Side-chain replacements in a minibinder against Alba

The target is the archaeal DNA/RNA-binding protein Alba.

Target sequence: MSTDERVYVGSKPILAYVTAVLTAFSRADSVNVMARGRAISSAVDIVEVTRRRFMSDIKVDDISIGTEILGEEGNKRNVSTITIKLSKP

Starting minibinder sequence: DEELYRRVREALEEVRRANGEPATVEVPPEDDGVAVFILPGEEPVRETRDELREVLANLEEYLRRQ

In silico complex, binder last:
């Protein structure tokens, strides 16, 4: 049961995502918190609130940033991305 | 929706039981359907009832699997 779970951060308040991370850890040993654009700062907040207040023993194994191309032919836009990989010891 | 707010607060406390401080809930009079959760030392979190139901479902699943 060594699988990755993914939590995609959108515009909801952080408690919804924090609790989704908790639930993801009940299914897997590692969880990727993923965000684009302005949701990137929320992803960092979600990870840190989870560590401070809910699961102080989780580790940040990796932080990857990147670019995703969005939109249709002729009107494509670049969007910044982040993936924060978390694991339980 | 006092029952919903109570269940969320109790679930949060259960998840944080060994290390947590109680969350408090405030429902502003002018904000129908919105509750404010206060985790000590954190910025207040404003949640709609539908978002809180999602929060509760996640918490209950987590607790069931513990």

All structures and binding effects described here are predicted by computer, not measured in a laboratory.

1. The first mutant combines E42K and Y62R. In the starting design, which is the reference until a mutant outperforms it, the binder's loop residue E42 forms salt bridges with Alba's R52 and R53, while Y62 in helix 2 rests against Alba's L22 and T23. Computed binding goes down. The mutant has no reliably predicted position on the target, but lysine would face positive charges and arginine would replace an aromatic packing surface, so either could be responsible.

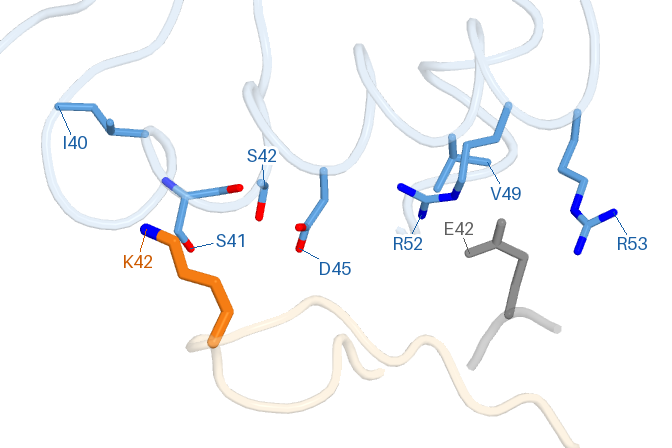
E42K overlaid on the reference pose, with the old side chain in gray, the new one in orange and target residues, including V49, R52 and R53, in blue. The close-ups each come from a single predicted structure, whose polar contacts are dashed; the text goes by what most predictions agree on, which may be fewer bonds.

2. N58A changes a residue in the binder's helix 2 that lies against Alba's T19 and hydrogen bonds to it, with a backbone hydrogen bond to Alba's T23 as well. This mutant comes out behind in the prediction, and its placement is uncertain. Alanine has no amide, so losing the side-chain bond to T19 is a plausible cause.

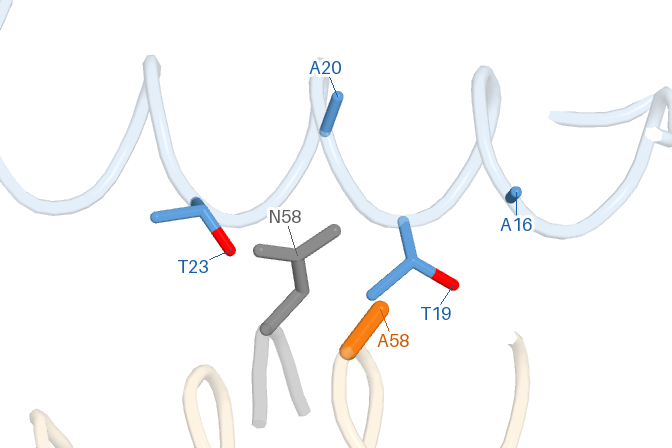
N58A beside target residues A16, T19, A20 and T23.

3. V55Q replaces a helix 2 valine that sits against Alba's L15 and A16. Predicted binding is weaker. No dependable model of the complex emerges, though a longer, polar side chain is probably a poor match for this small nonpolar patch.

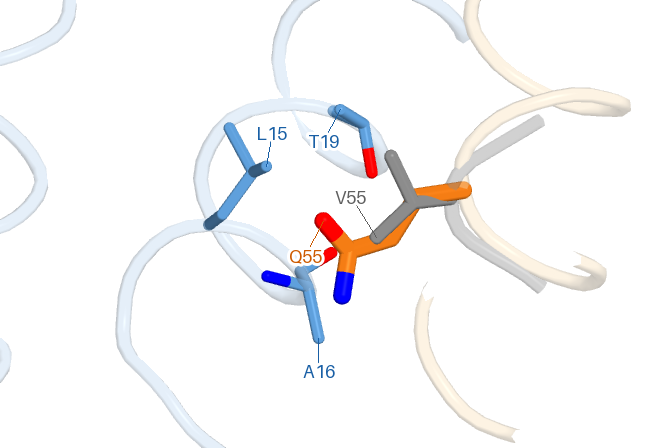
V55Q with the target's L15, A16 and T19.

4. E51I alters another position in the binder's helix 2, where glutamate touches Alba's P13. The replacement is expected to reduce affinity. Isoleucine might seem a natural partner for a proline ring, and with the mutant's placement unresolved, the contacts do not explain the result. One possibility is that a side chain branching close to the backbone suits the helix less well.

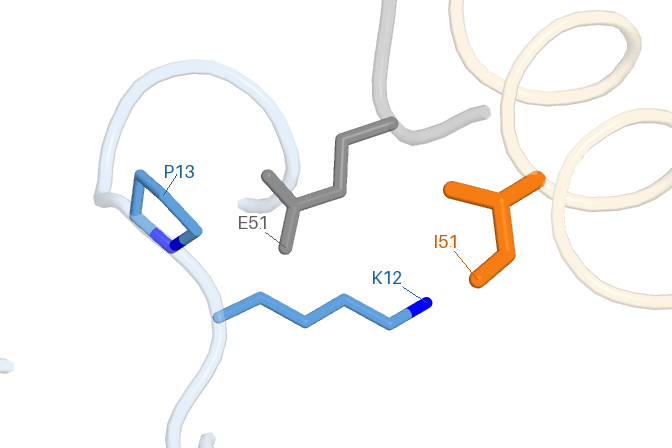
E51I overlaid on the reference pose, near target residues K12 and P13.

5. R46E and V55L come together. The binder's R46, in strand 2, only grazes Alba's P13, while V55 meets Alba's L15 and A16. The mutant underperforms in silico and yields no trustworthy contacts. Leucine keeps position 55 nonpolar but changes its shape, and glutamate reverses the charge at 46. Their effects cannot be separated here.

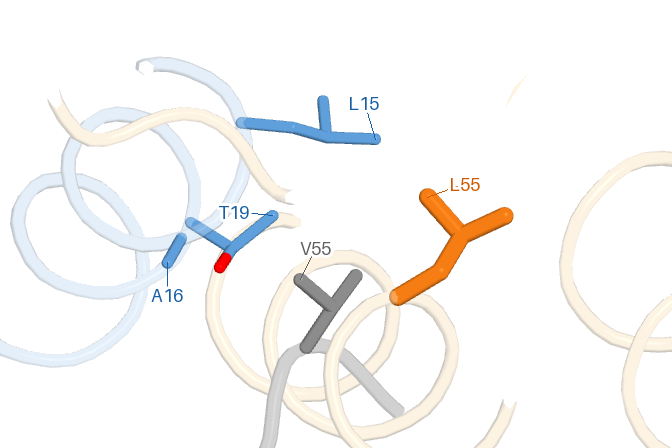
V55L overlaid on the reference pose, with target residues L15, A16 and T19.

6. This mutant pairs L12W with V55A. In the binder's helix 1, L12 contacts Alba's L15 and F54, and V55 reaches the same L15 and its neighbor A16 from helix 2. Computed binding drops, leaving the bound arrangement unclear. Tryptophan may be too bulky for its site, or alanine too short to cover the patch that valine does.

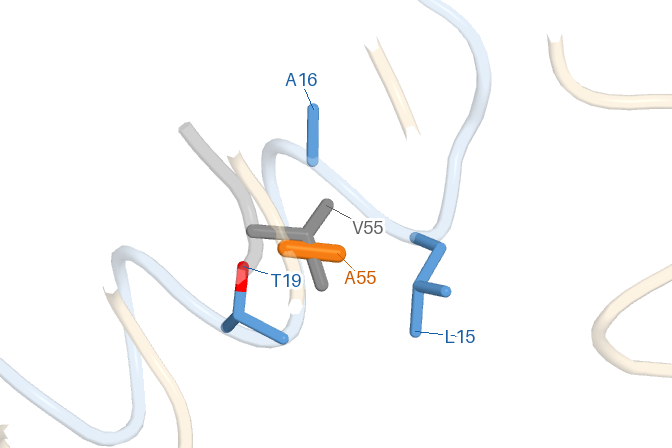
V55A next to the target's L15, A16 and T19.

7. L39F and N58Q each enlarge a binder side chain. Loop residue L39 leans on Alba's F54, and N58 makes its hydrogen bonds with Alba's T19 and T23. The pair falls behind the reference in the prediction. Without a credible bound structure, the reasons are tentative: phenylalanine could crowd F54, or glutamine's extra carbon could carry the amide past T19.

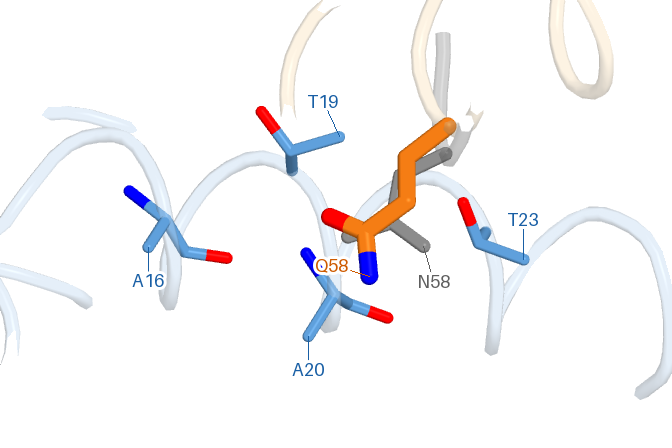
N58Q with target residues A16, T19, A20 and T23.

8. E42L and V55F change the binder glutamate that pairs with Alba's R52 and R53, and the valine that covers Alba's L15 and A16. Together they are expected to reduce affinity. The new contacts cannot be read with confidence. Leucine cannot form salt bridges, however, and a phenyl ring needs much more room than valine, so both are suspects.

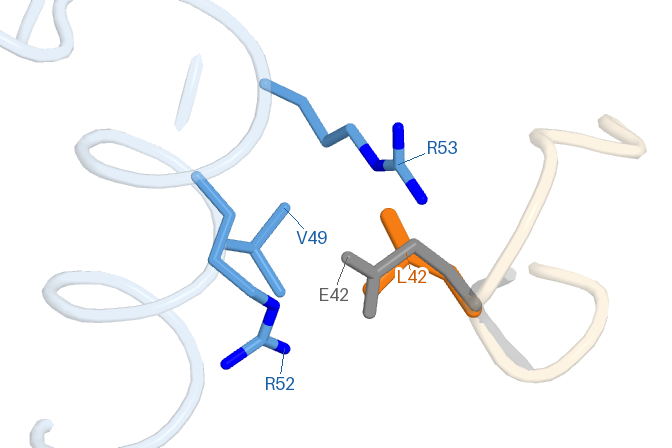
E42L overlaid on the reference pose, beside target residues V49, R52 and R53.

9. V55F now comes with E42D, again altering the binder residues that face Alba's L15 and A16 and its R52 and R53. Predicted binding is weaker than for the reference, with no well-defined docking. Keeping a negative charge at 42 is therefore not enough in this combination. The shared phenylalanine may be the problem, although aspartate's shorter reach could also matter.

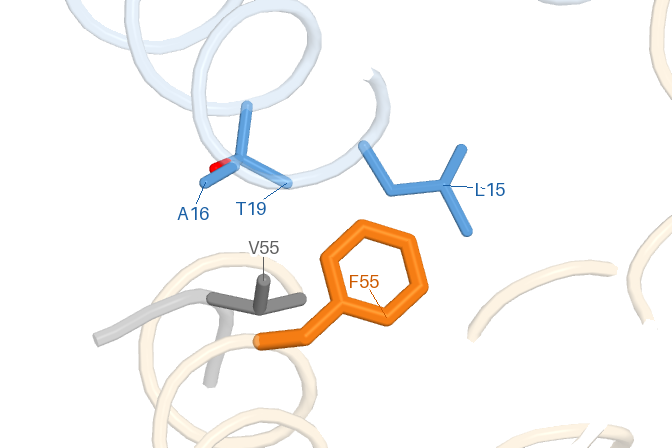
V55F and the target's L15, A16 and T19.

10. R16M is combined with N58A. The binder's R16, in helix 1, lies against Alba's F54 and hydrogen bonds to the backbone of Alba's R53, close to that residue's own positive charge. N58 bonds to Alba's T19 and T23. Computed binding is about unchanged, and the starting design remains the reference. M16 rests on R53 and A58 on T19, while the binder's V15 and L39 gain contacts with F54 and R53, respectively. The binder's F37 leaves Alba's L15, V55 leaves A16, and E54 loses its salt bridge to Alba's K12. Since N58A alone comes out behind, R16M appears to compensate, perhaps by removing the repulsion between arginines.

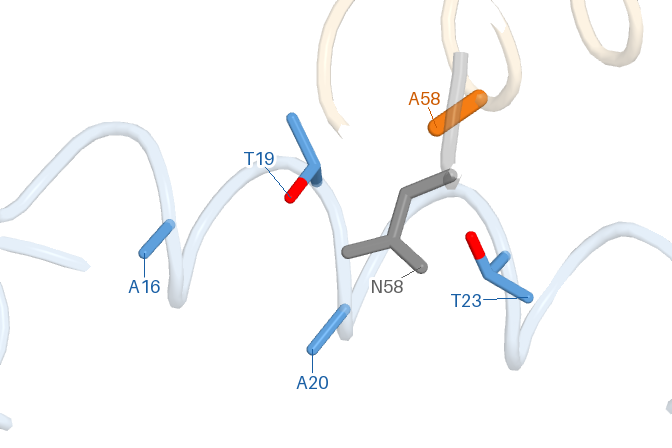
N58A in the double mutant, with target residues A16, T19, A20 and T23.

11. E51D shortens the helix 2 glutamate that touches Alba's P13 while keeping its charge. The mutant underperforms in silico and cannot be placed reliably. With isoleucine also behind, charge alone seems not to explain this position. Glutamate's length, or its greater tendency to form a helix, could account for both results.

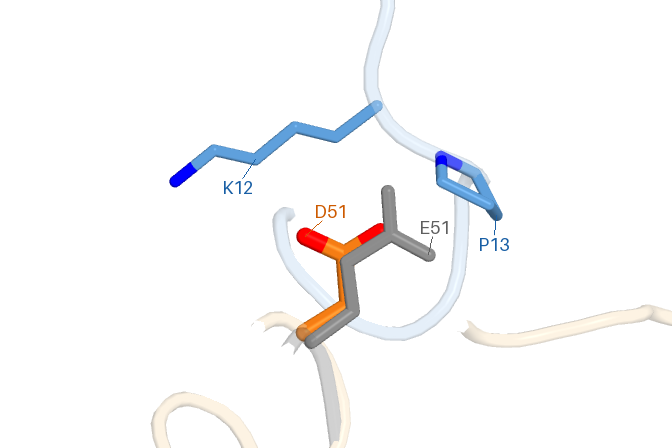
E51D near the target's K12 and P13.

12. L12Y and N58R replace the binder leucine that meets Alba's L15 and F54 and the asparagine that bonds to Alba's T19 and T23. Computed binding goes down, and the modelled placement is too doubtful to interpret. A large aromatic residue at 12 may fit poorly, or arginine may fail to reproduce asparagine's short-range hydrogen bond.

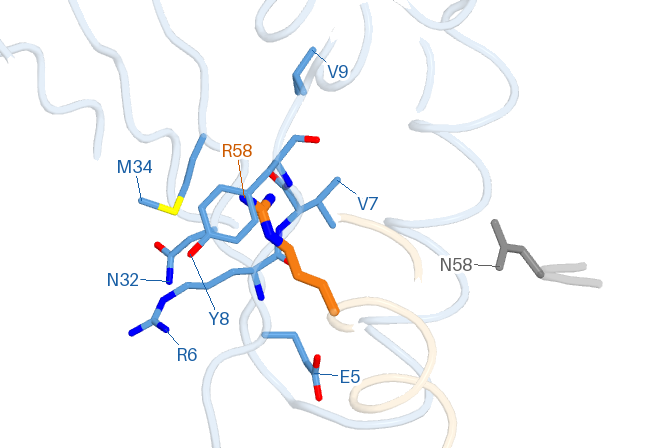
N58R overlaid on the reference pose, with target residues including R6, V7, Y8 and M34.

13. R16L on its own replaces the helix 1 arginine that touches Alba's F54 and bonds to the backbone of Alba's R53. Predicted binding is stronger, and this mutant becomes the reference. L16 nestles against both R53 and F54. The binder's V15 also reaches F54, and its N19 meets Alba's R53 and M55. Elsewhere, the binder gives up F37's contact with Alba's L15, E61's salt bridge to R27 and R65's hydrogen bond to the S26 backbone. As with methionine, the likely benefit is nonpolar packing without a positive charge beside R53.

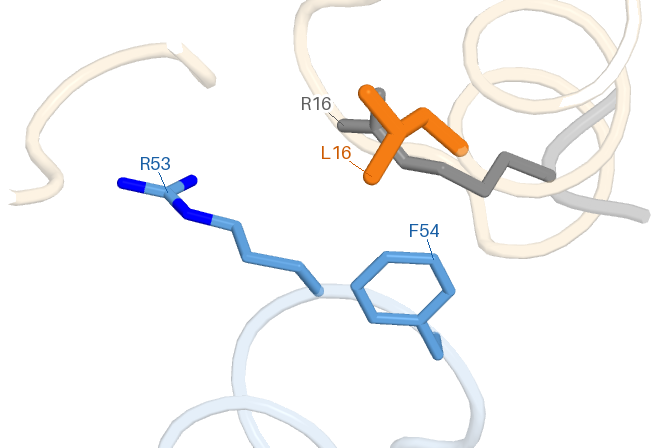
R16L with target residues R53 and F54.

14. L12M and E47M are added to the R16L reference. The binder's L12 touches Alba's L15 and F54, while E47, in strand 2, lies against Alba's P13 and L15 and hydrogen bonds to the L15 backbone. Computed binding goes up sharply, and both replacements are carried forward. M12 keeps the F54 contact but not the one with L15, and M47 covers P13 and L15 without the hydrogen bond. The binder's F37 returns to L15, its V45 shifts from Alba's I14 to P13, and its E54 settles against Alba's K12. Exchanging a carboxylate for a flexible nonpolar chain may make this hydrophobic patch easier to bury, but neither methionine is tested alone.

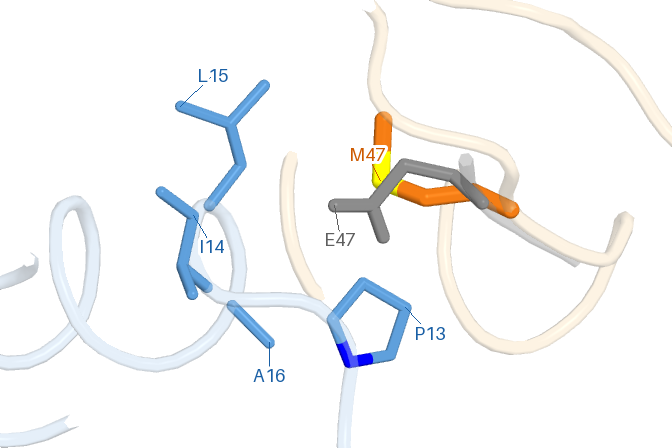
E47M beside the target's P13, I14, L15 and A16.

15. F37I and E54S change a strand 1 residue that contacts Alba's L15 and a helix 2 residue that lies along Alba's K12 in a salt bridge. The mutant comes out ahead in the prediction and becomes the reference. I37 still touches L15, whereas S54 makes no consistent contact with the target. The binder's N19 gains packing against Alba's S56, its M47 moves from Alba's L15 to A16, and its V55 loses A16. The K12 salt bridge seems dispensable here. Isoleucine may fit better beside L15, but the contacts do not show which replacement supplies the gain.

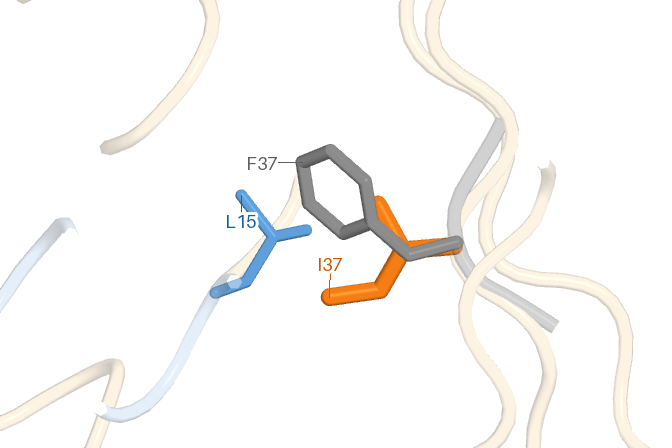
F37I with target residue L15.

16. L59F enlarges a residue in the binder's helix 2 that rests on Alba's T19. Predicted binding stays about level, so the reference keeps leucine. F59 retains T19 and extends to Alba's L22 and F54, and the binder's M47 and V55 pick up Alba's L15. In exchange, the binder's V15, N19 and V45 lose their packing against Alba's F54, S56 and L15, respectively. The ring appears to redistribute contacts with no net benefit.

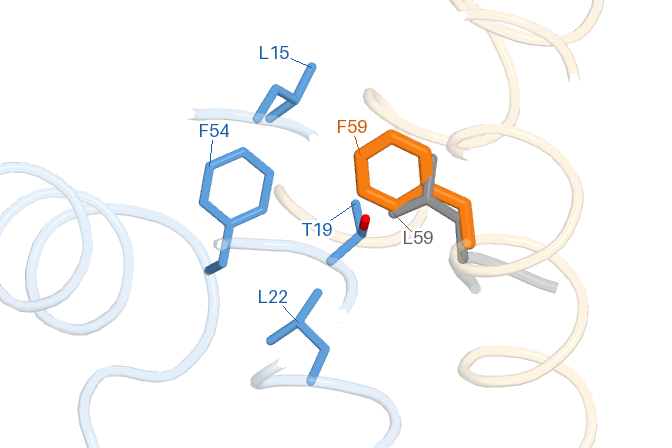
L59F among target residues L15, T19, L22 and F54.

17. M12I and L16S both alter the binder's helix 1, where M12 touches Alba's F54 and L16 lies against its R53 and F54. The pair is expected to reduce affinity greatly, and neither replacement is kept. I12 still reaches F54, but S16 only brushes R53 and F54. The binder's N19 loses its packing against R53 and trades a hydrogen bond to Alba's S56 backbone for one to the F54 backbone. Its M47 shifts from Alba's A16 to L15, which V55 also meets. Lost nonpolar bulk at 16 is the likelier cause, although M12I may contribute.

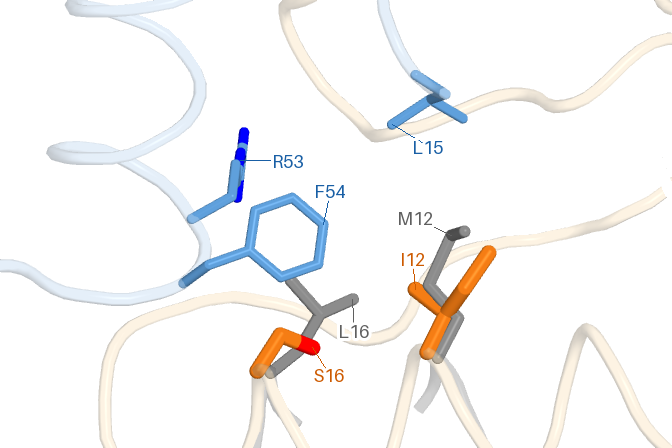
L16S and M12I with the target's L15, R53 and F54.

The best design overall is mutant 15, which carries L12M, R16L, F37I, E47M and E54S. Its predicted binding is far stronger than that of the starting design, and its interface is modelled with confidence.

Final sequence: DEELYRRVREAMEEVLRANGEPATVEVPPEDDGVAVIILPGEEPVRMTRDELRSVLANLEEYLRRQ

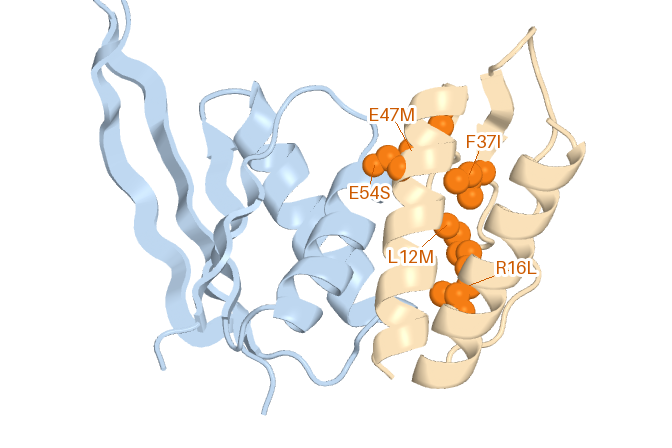
The final complex, with the target in pale blue, the binder in pale orange and side chains that differ from the start as orange spheres.

Against Alba, the predictions favor medium-sized nonpolar side chains over two patches. Around the target's R53 and F54, these are the binder's M12, V15, L16 and L39. Position 16 has the clearest evidence, favoring an uncharged residue large enough to pack. Around the target's P13, L15 and A16, they are the binder's I37, V45 and M47, though the replacements at 12, 37 and 47 come out ahead only as members of pairs.

The predictions also favor keeping several polar binder residues: E42 opposite Alba's R52 and R53, E51 against P13, and N58 hydrogen bonding to T19. In the final model, the binder's N19 adds hydrogen bonds to Alba's R53 and S56, and its Y62 covers Alba's L22 and M55. Salt bridges to Alba's K12 and R27 appear optional.

The computed results argue against arginine at binder position 16 and, less directly, against serine there, large aromatic residues at 12 and replacements of E42. Every mutant that changes V55 in the starting design falls behind, so valine is the cautious choice even though it makes no steady contact in the final model. Extra reach alone, as with phenylalanine at 59, brings no predicted gain.